Target, a DUF2789 domain-containing protein from Gammaproteobacteria: MLGDIEYNINELFKQLGLECSDEAVDTFIKANQLPEEVKLVEAPFWTEQQRAFLKEEYKLDAVWTGPIDELNSRLHSDNMQN

Starting antibody Fv: VH: QVQLLESGAELARPGASVKLSCKASGYSFTAFEMQWVRQRPGQGLEWIGAIYPGNGDTRYSQKFKGKATLTADTSSSTASMQLSSLASEDSAVYYCARGWLFMDYWGQGTSVTVSS VL: DIQMTQSPSSLSASLGGKVTITCKANQDIKKILAWYQHKPGKGPRLLIYYASRLQSGISSRFSGSGSGRDYSFSISNLEPEDAATYYCLQAYELPYTFGGGTKLEIK

Modelled complex:
Amino acid sequence: MLGDIEYNINELFKQLGLECSDEAVDTFIKANQLPEEVKLVEAPFWTEQQRAFLKEEYKLDAVWTGPIDELNSRLHSDNMQN
Amino acid sequence: QVQLLESGAELARPGASVKLSCKASGYSFTAFEMQWVRQRPGQGLEWIGAIYPGNGDTRYSQKFKGKATLTADTSSSTASMQLSSLASEDSAVYYCARGWLFMDYWGQGTSVTVSS
Amino acid sequence: DIQMTQSPSSLSASLGGKVTITCKANQDIKKILAWYQHKPGKGPRLLIYYASRLQSGISSRFSGSGSGRDYSFSISNLEPEDAATYYCLQAYELPYTFGGGTKLEIK
């Protein structure tokens, strides 16, 4: 781990209680593409605890805003292939 | 390649419990949730709940809280549903299905019959 | 709970024809809707997800569209194996709920 501990998408998945390897992250993102109308925190597959983490850490903890923004972008990537 | 093999038909008495199993193969068991759906005789499909095998987190339809208990065993790649306090309305075909939102692969179904 | 009103409940159609089935939600479900084919003795089969995306390995004779509360599913160039019951599913909000189903007979 480099100096600021790796606050990356893999660590985000670990915090969410999900399998967090690169392969698992890619599989999740491919399987769960969201329509334009659905924001990340609105996605129905989150538990109450996962949703709360995403909401609160986005507001309160700048180190998670980057990985959360990355996840949101990647979960909407199929919308650009129309 | 992806296969979900469900356990065999169950015949149970009212008040008993049964445990249905769903053995997964052909994919990483912890890469997806496992969901459960039932179909009562002459009825449509009804969602029961889901489990994430990676950490055991569950989500249930409120209707099935207390009725269904979902578990997963990663060493055997097997998801299970226990149905408790069985009554005649619990007679149905029960399906397991893989997927976070949409269920892309399904088992063949397990028939449960509750009779006096 | 979100209610999905699926129409019609049954229909008959000729080989080579086209059919359209609808589902209406009682609230906006933001295209988080799938269509399934179910034949007796088998598990359901995913055909369409996110209202309009064709599942891998599924014939392009199947299609879906819609947004908001109103969704449509069509099968073109009907074949004998299309005889089945079709269900929509919303997965926008727990509990996920299915439409009542449409039994398609090929005459």

Numbering runs sequentially along each chain rather than following an antibody scheme. The structures here are models, and every effect on binding is a prediction drawn from them, not a measurement.

The site spans loops and helices of the target. At the start, the heavy chain covers the target's Gly17–Glu19 loop, continues across Thr27, Phe28 and Asn32, and reaches Pro44 and Phe45. The light chain lies over the target's Gln33–Pro35 stretch, Val38 and Pro44, with salt bridges to Glu37, Glu42 and Asp78. The starting design is the first running best, and each variant is built from and compared with the running best of the moment.

Variant 1 makes the light-chain change Ala91→Phe in CDR-L3, which is predicted to be severely damaging. The alanine only grazes target Pro44, and with phenylalanine the complex cannot be modeled with confidence. A large ring may be hard to accommodate in this setting, but there are no reliable contacts to test that idea. The starting design remains the running best.

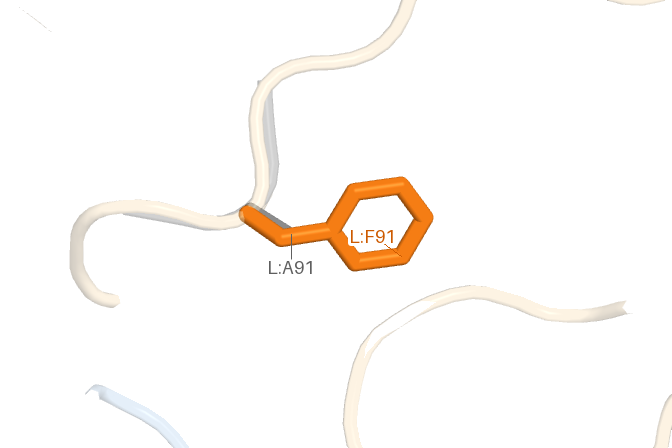
Light-chain Ala91→Phe is overlaid on the earlier pose, with the old side chain gray and the new one orange; target residues, blue in close-ups, are too distant to appear here. Here and below, any dashes link polar atoms that lie close in one sampled model; only those that persist from model to model count as bonds in the text.

Variant 2 combines heavy-chain Ser28→Val and Ala31→Phe in CDR-H1, heavy-chain Gly54→Phe in CDR-H2, and light-chain Tyr92→Arg in CDR-L3. It is predicted to bind far better. Where heavy-chain Ala31 hardly reached target Thr27, Phe31 lies against target Glu19, Glu23, Ala24 and Thr27. Heavy-chain Phe54 covers target Leu18 and Glu19 from a position that had no stable contact. Heavy-chain position 28 stays out of the interface, and light-chain Arg92 only skims target Glu42 and Pro44.

The two new rings are the likeliest contributors, since they can bury nonpolar surface, including the carbon stems of glutamates, but this variant cannot divide the credit. All four changes enter the running best.

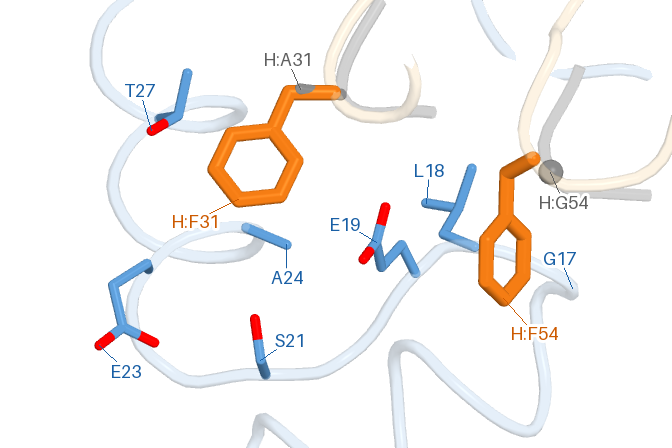
Heavy-chain Ala31→Phe and Gly54→Phe are shown with target Leu18, Glu19, Glu23, Ala24 and Thr27.

Variant 3 introduces heavy-chain Thr30→Arg in CDR-H1 and is predicted to bind far worse. The threonine hydrogen-bonds to target Glu19, whereas the arginine variant has no dependable placement on the target. Arginine complements glutamate in charge, but its length may be unsuited to a spot where a short hydroxyl side chain already reaches. Threonine stays.

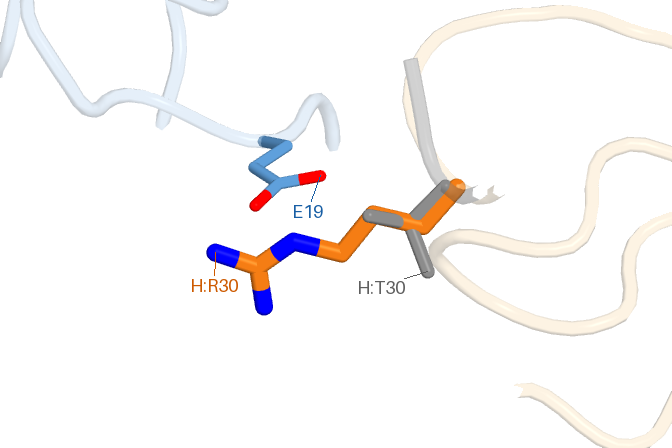
Heavy-chain Thr30→Arg is superimposed on the earlier pose beside target Glu19.

Variant 4 pairs heavy-chain Phe31→Leu in CDR-H1 with heavy-chain Tyr52→Arg in CDR-H2. Together they are predicted to be damaging. Leucine meets the same target residues as the phenylalanine did. The tyrosine, however, rested on target Leu18 and hydrogen-bonded to the Glu19 backbone, and arginine gives up both for a bond to the backbone of target Phe45. Heavy-chain Trp100 also loses its contact with target Leu18. Uncovering that leucine is a plausible cost, although the smaller side chain at heavy-chain position 31 may matter too. Neither change is kept.

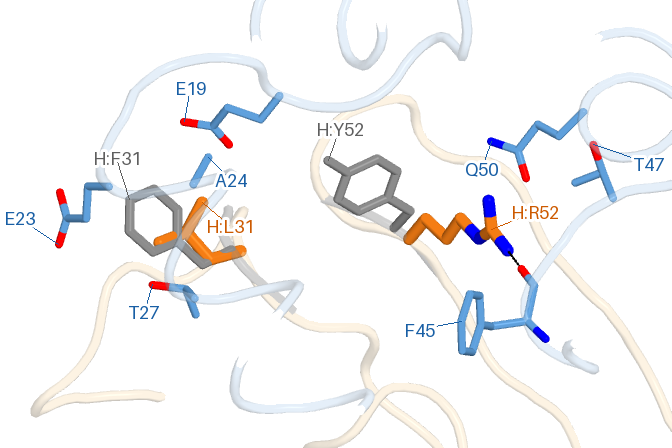
Heavy-chain Phe31→Leu and Tyr52→Arg appear with target Glu19, Glu23, Ala24, Thr27 and Phe45.

In variant 5, heavy-chain Phe31→His is predicted to be highly damaging. The phenylalanine's contacts with target Glu19 and the neighboring helix give way to an uncertain binding geometry. Histidine is also a flat ring, but it is smaller and more polar, so it may cover this patch poorly. The running best is unchanged.

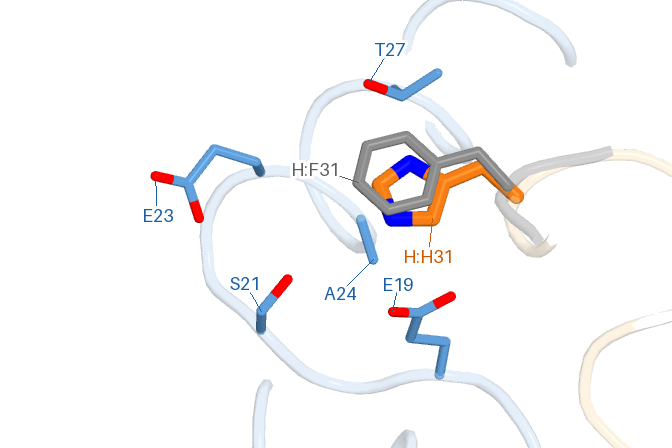
Heavy-chain Phe31→His is laid over the earlier pose near target Glu19, Ser21, Glu23, Ala24 and Thr27.

Variant 6 applies light-chain Ala91→Phe to the running best from variant 2, and the change is predicted to be advantageous. Both side chains only brush target Pro44, and light-chain Lys31 loses its packing against target Glu37, so the contacts do not explain the gain. The same change was strongly disfavored in the starting design, which suggests that its effect depends on the rest of the binder. Light-chain Phe91 is carried forward.

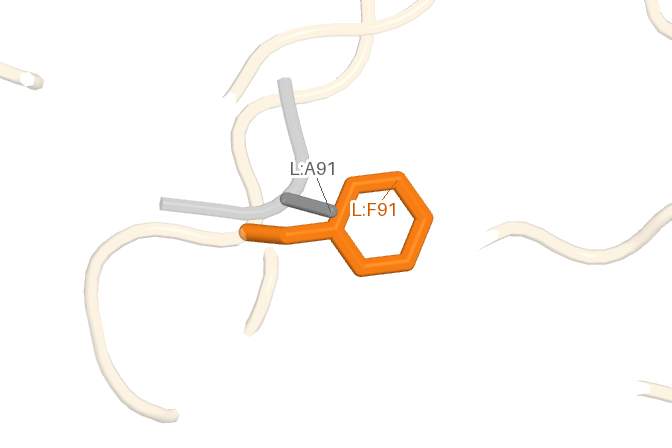
Light-chain Ala91→Phe is shown with no target residue near enough to draw.

Variant 7 carries light-chain Lys30→Ile in CDR-L1 and light-chain Tyr96→Trp in CDR-L3, and it is predicted to bind better. Neither old side chain has a lasting target contact in the running best. Isoleucine now lightly touches target Val38, while the larger tryptophan ring settles against target Pro44. Aromatic faces pair well with proline rings, making this a reasonable source of the gain, though the two changes are not separated. Both join the running best.

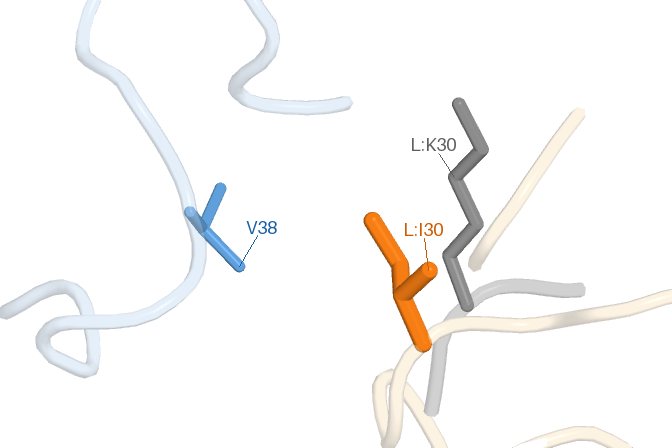
Light-chain Lys30→Ile is shown next to target Val38.

Light-chain Gln55→Gly in CDR-L2, variant 8, is predicted to be tolerated, with binding about the same. Neither residue engages the target in a sustained way, so removing the side chain presumably costs the interface little. The running best keeps glutamine.

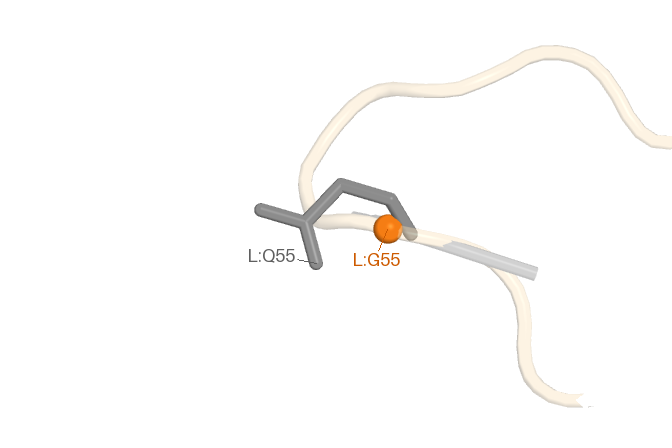
Light-chain Gln55→Gly appears without target residues, none being within drawing distance.

Variant 9 restores starting residues through heavy-chain Val28→Ser, Phe31→Ala and Phe54→Gly, along with light-chain Ile30→Lys. It is predicted to bind far worse, and no trustworthy complex emerges. The valine had no stable contact and the isoleucine only a marginal one, while the two rings covered target Leu18, Glu19 and the adjacent helix. Losing the rings is therefore the most natural explanation, though none of the changes is isolated. The variant is set aside.

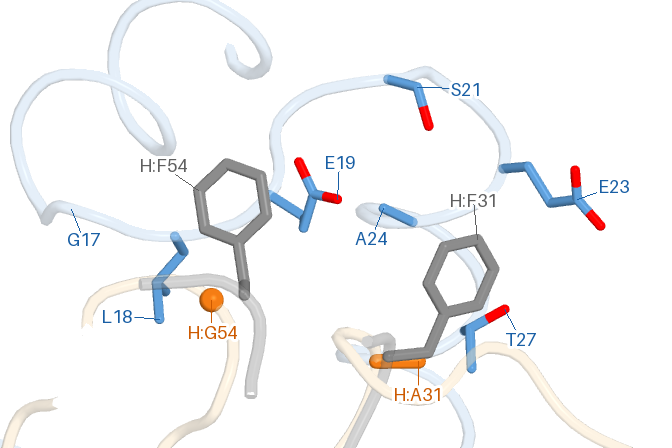
Heavy-chain Phe31→Ala and Phe54→Gly are drawn with target Leu18, Glu19, Glu23, Ala24 and Thr27.

In variant 10, the CDR-H1 change heavy-chain Phe32→Met is predicted to be damaging. Phenylalanine spans target Thr27 and Ala31, one helical turn apart, while methionine retains only the alanine contact. A broad, rigid ring seems to bridge that turn better than a flexible chain. Heavy-chain Leu101 picks up target Phe45, apparently without making up the loss, and phenylalanine is retained.

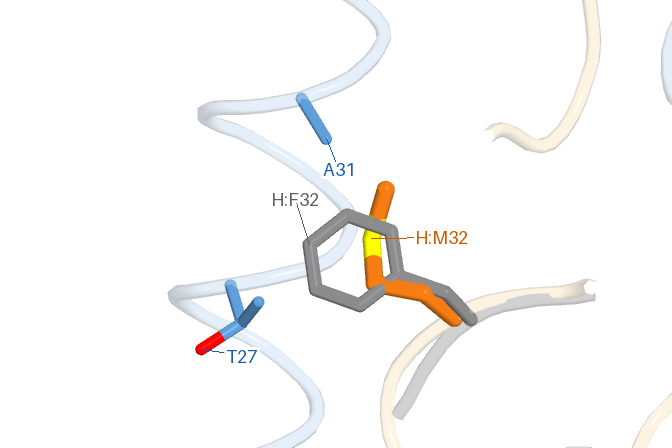
Heavy-chain Phe32→Met is shown alongside target Thr27 and Ala31.

Variant 11, heavy-chain Phe31→Tyr, is predicted to bind about as well as the running best. Tyrosine preserves the packing against target Glu19, Glu23, Ala24 and Thr27 and adds a hydrogen bond to Glu23. That bond may merely repay the cost of taking water away from the two polar groups. Read alongside the histidine variant, this suggests that the six-membered ring is the useful feature. The running best keeps phenylalanine.

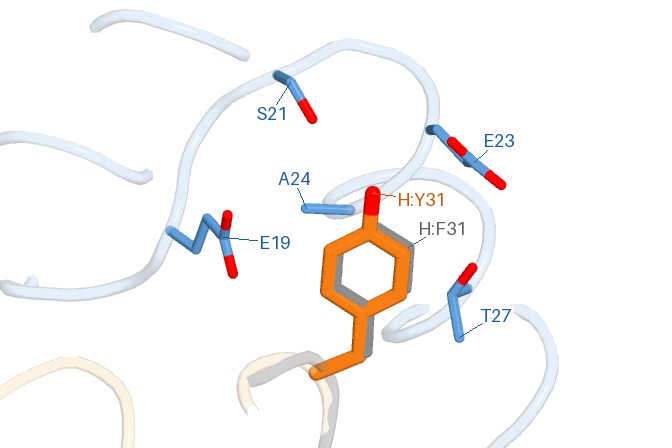
Heavy-chain Phe31→Tyr appears among target Glu19, Ser21, Glu23, Ala24 and Thr27.

With heavy-chain Thr30→His, variant 12 is predicted to bind worse. Histidine still hydrogen-bonds to target Glu19 and even adds packing against it, so the contacts alone do not account for the loss. Since arginine is also disfavored here, the position may need a compact side chain. Threonine again stays.

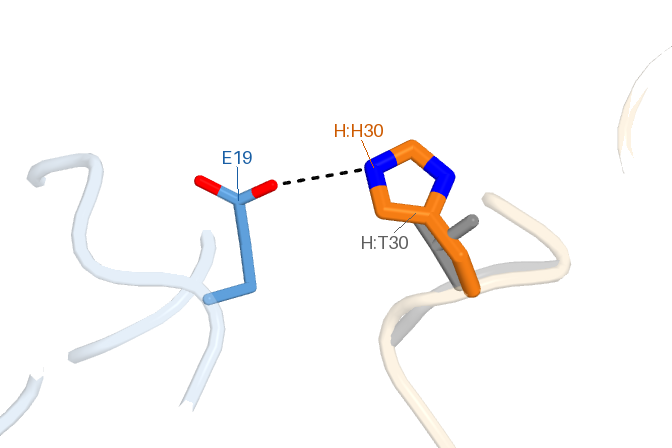
Heavy-chain Thr30→His is drawn beside target Glu19.

Variant 13 makes the light-chain change Arg92→Tyr, a return to the starting residue that is predicted to be tolerated, with no clear shift either way. Each side chain makes only glancing contact with target Pro44. Arginine thus seems dispensable in this background, which points to the heavy-chain changes as the source of the gain in variant 2. It nevertheless remains in the running best.

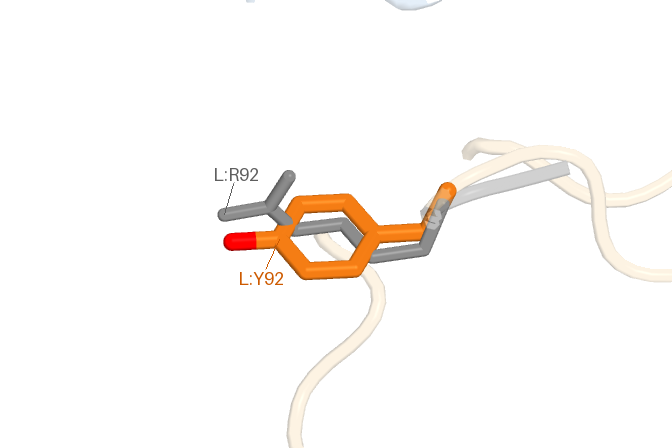
Light-chain Arg92→Tyr is shown with no target residue close enough to include.

Heavy-chain Tyr52→Phe, variant 14, is predicted to be damaging. The ring still sits on target Leu18, but the hydrogen bond to the target Glu19 backbone disappears with the hydroxyl. Because that group is the only chemical difference, the bond probably contributes to predicted binding. A hydroxyl that adds little at heavy-chain position 31 thus appears valuable here, and tyrosine is kept.

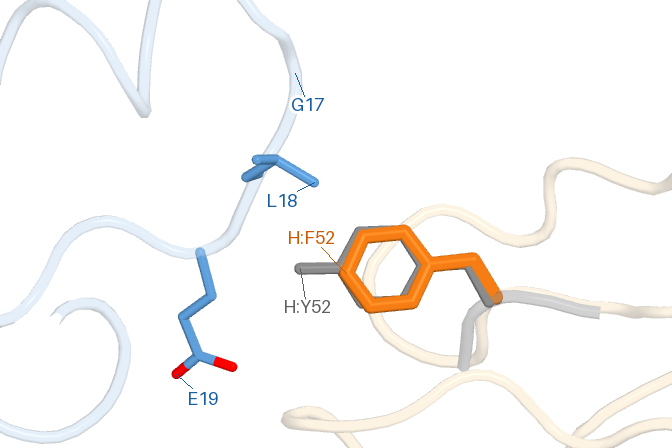
Heavy-chain Tyr52→Phe is shown with target Gly17, Leu18 and Glu19.

Variant 15 joins heavy-chain Phe31→Ala with light-chain Arg53→Leu in CDR-L2, and it is predicted to bind far worse. Alanine leaves only faint contact with target Glu19 and Thr27 where the ring covered a broad patch. The arginine lay against target Pro35 and hydrogen-bonded to Asn79, and leucine maintains neither interaction. Heavy-chain Leu101 gains target Phe45, but contacts are lost in two separate parts of the interface, and either loss could dominate. Both changes are dropped.

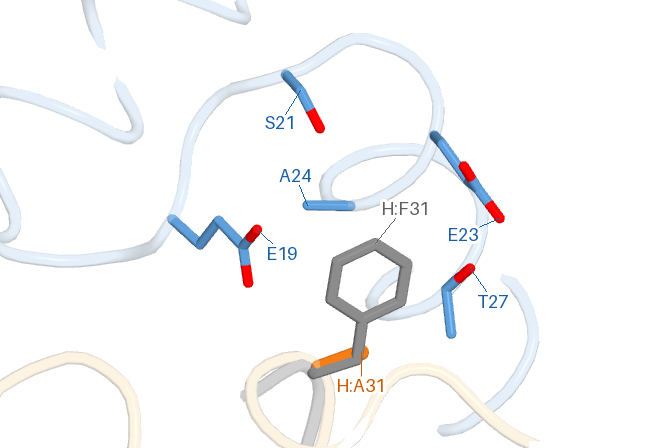
Heavy-chain Phe31→Ala is drawn with target Glu19, Ser21, Glu23, Ala24 and Thr27.

In variant 16, light-chain Tyr50→Arg in CDR-L2 is predicted to be severely damaging. Tyrosine lies across target Leu34 and Pro35, and the arginine variant cannot be placed reliably. Although the target is acidic overall, these two residues are nonpolar and probably suit a ring better than a flexible, charged side chain. The running best retains tyrosine.

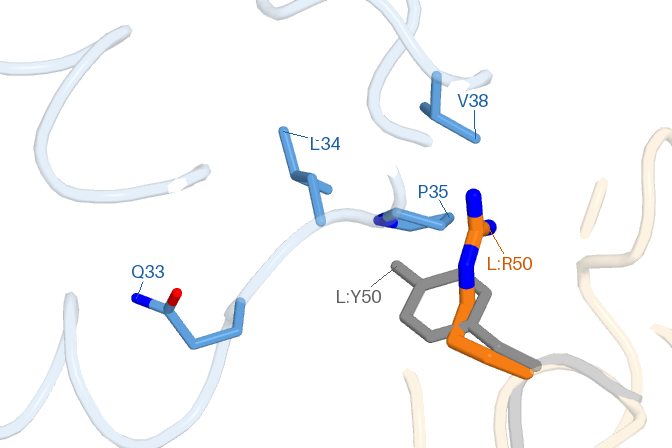
Light-chain Tyr50→Arg is overlaid on the earlier pose with target Gln33, Leu34, Pro35 and Val38.

Variant 17 makes the heavy-chain change Leu101→Ala in CDR-H3, which is predicted to be advantageous. Leucine contacts target Pro44 in the running best, whereas the smaller alanine meets both Pro44 and Phe45. Light-chain Phe91 now packs against target Pro44 and light-chain Ile30 against target Glu42, while light-chain Tyr50 loses target Leu34. Removing bulk may let the surrounding loops close around the proline. The Phe45 contact alone is unlikely to be the reason, since leucine also makes it in several disfavored variants. The change is kept.

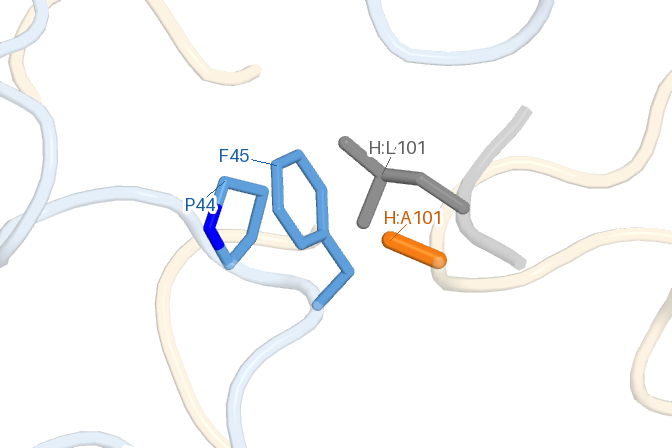
Heavy-chain Leu101→Ala is shown with target Pro44 and Phe45.

Variant 17 is the best design overall and is predicted to bind far better than the start. It carries heavy-chain Ser28→Val, Ala31→Phe, Gly54→Phe and Leu101→Ala, together with light-chain Lys30→Ile, Ala91→Phe, Tyr92→Arg and Tyr96→Trp.

Final design: VH: QVQLLESGAELARPGASVKLSCKASGYVFTFFEMQWVRQRPGQGLEWIGAIYPFNGDTRYSQKFKGKATLTADTSSSTASMQLSSLASEDSAVYYCARGWAFMDYWGQGTSVTVSS VL: DIQMTQSPSSLSASLGGKVTITCKANQDIIKILAWYQHKPGKGPRLLIYYASRLQSGISSRFSGSGSGRDYSFSISNLEPEDAATYYCLQFRELPWTFGGGTKLEIK

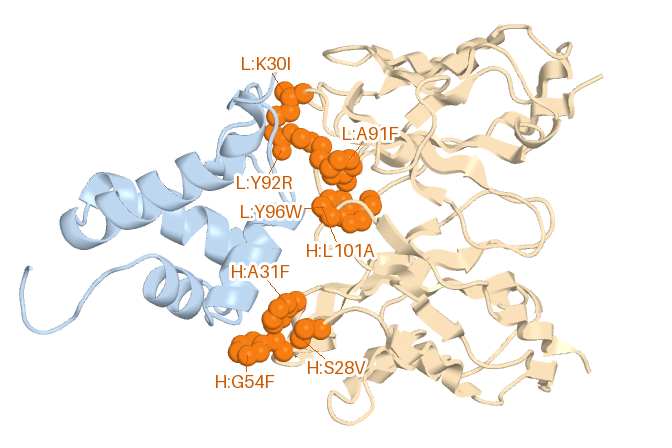
The whole final complex is shown with the target pale blue, the binder pale orange, and side chains that differ from the start as orange spheres.

Around target Leu18, Glu19 and the following helix, the predictions favor aromatic cover with well-placed hydrogen bonds. On the heavy chain, that means phenylalanine or tyrosine at 31, phenylalanine at 32, compact threonine at 30, and tyrosine with its hydroxyl at 52. Heavy-chain Phe54 and Trp100 complete the cover over target Leu18, although neither is tested alone.

Around target Pro44 and Phe45, they favor a small alanine at heavy-chain 101 accompanied by rings at light-chain 91 and 96. The benefit of light-chain Phe91 depends on its background, and that of Trp96 is seen only together with Ile30. Light-chain Tyr50 suits the surface at target Pro35, while light-chain Lys31 and Arg53 supply polar contacts to target Glu37 and Asn79, respectively. Light-chain positions 55 and 92 tolerate the alternatives tried.

The predictions argue against histidine at heavy-chain 31, bulkier residues at heavy-chain 30, and the loss of the ring at heavy-chain 32 or the hydroxyl at heavy-chain 52. They also argue against adding arginine merely because the target is acidic, particularly where it displaces a fitted ring or a short hydrogen-bonding side chain.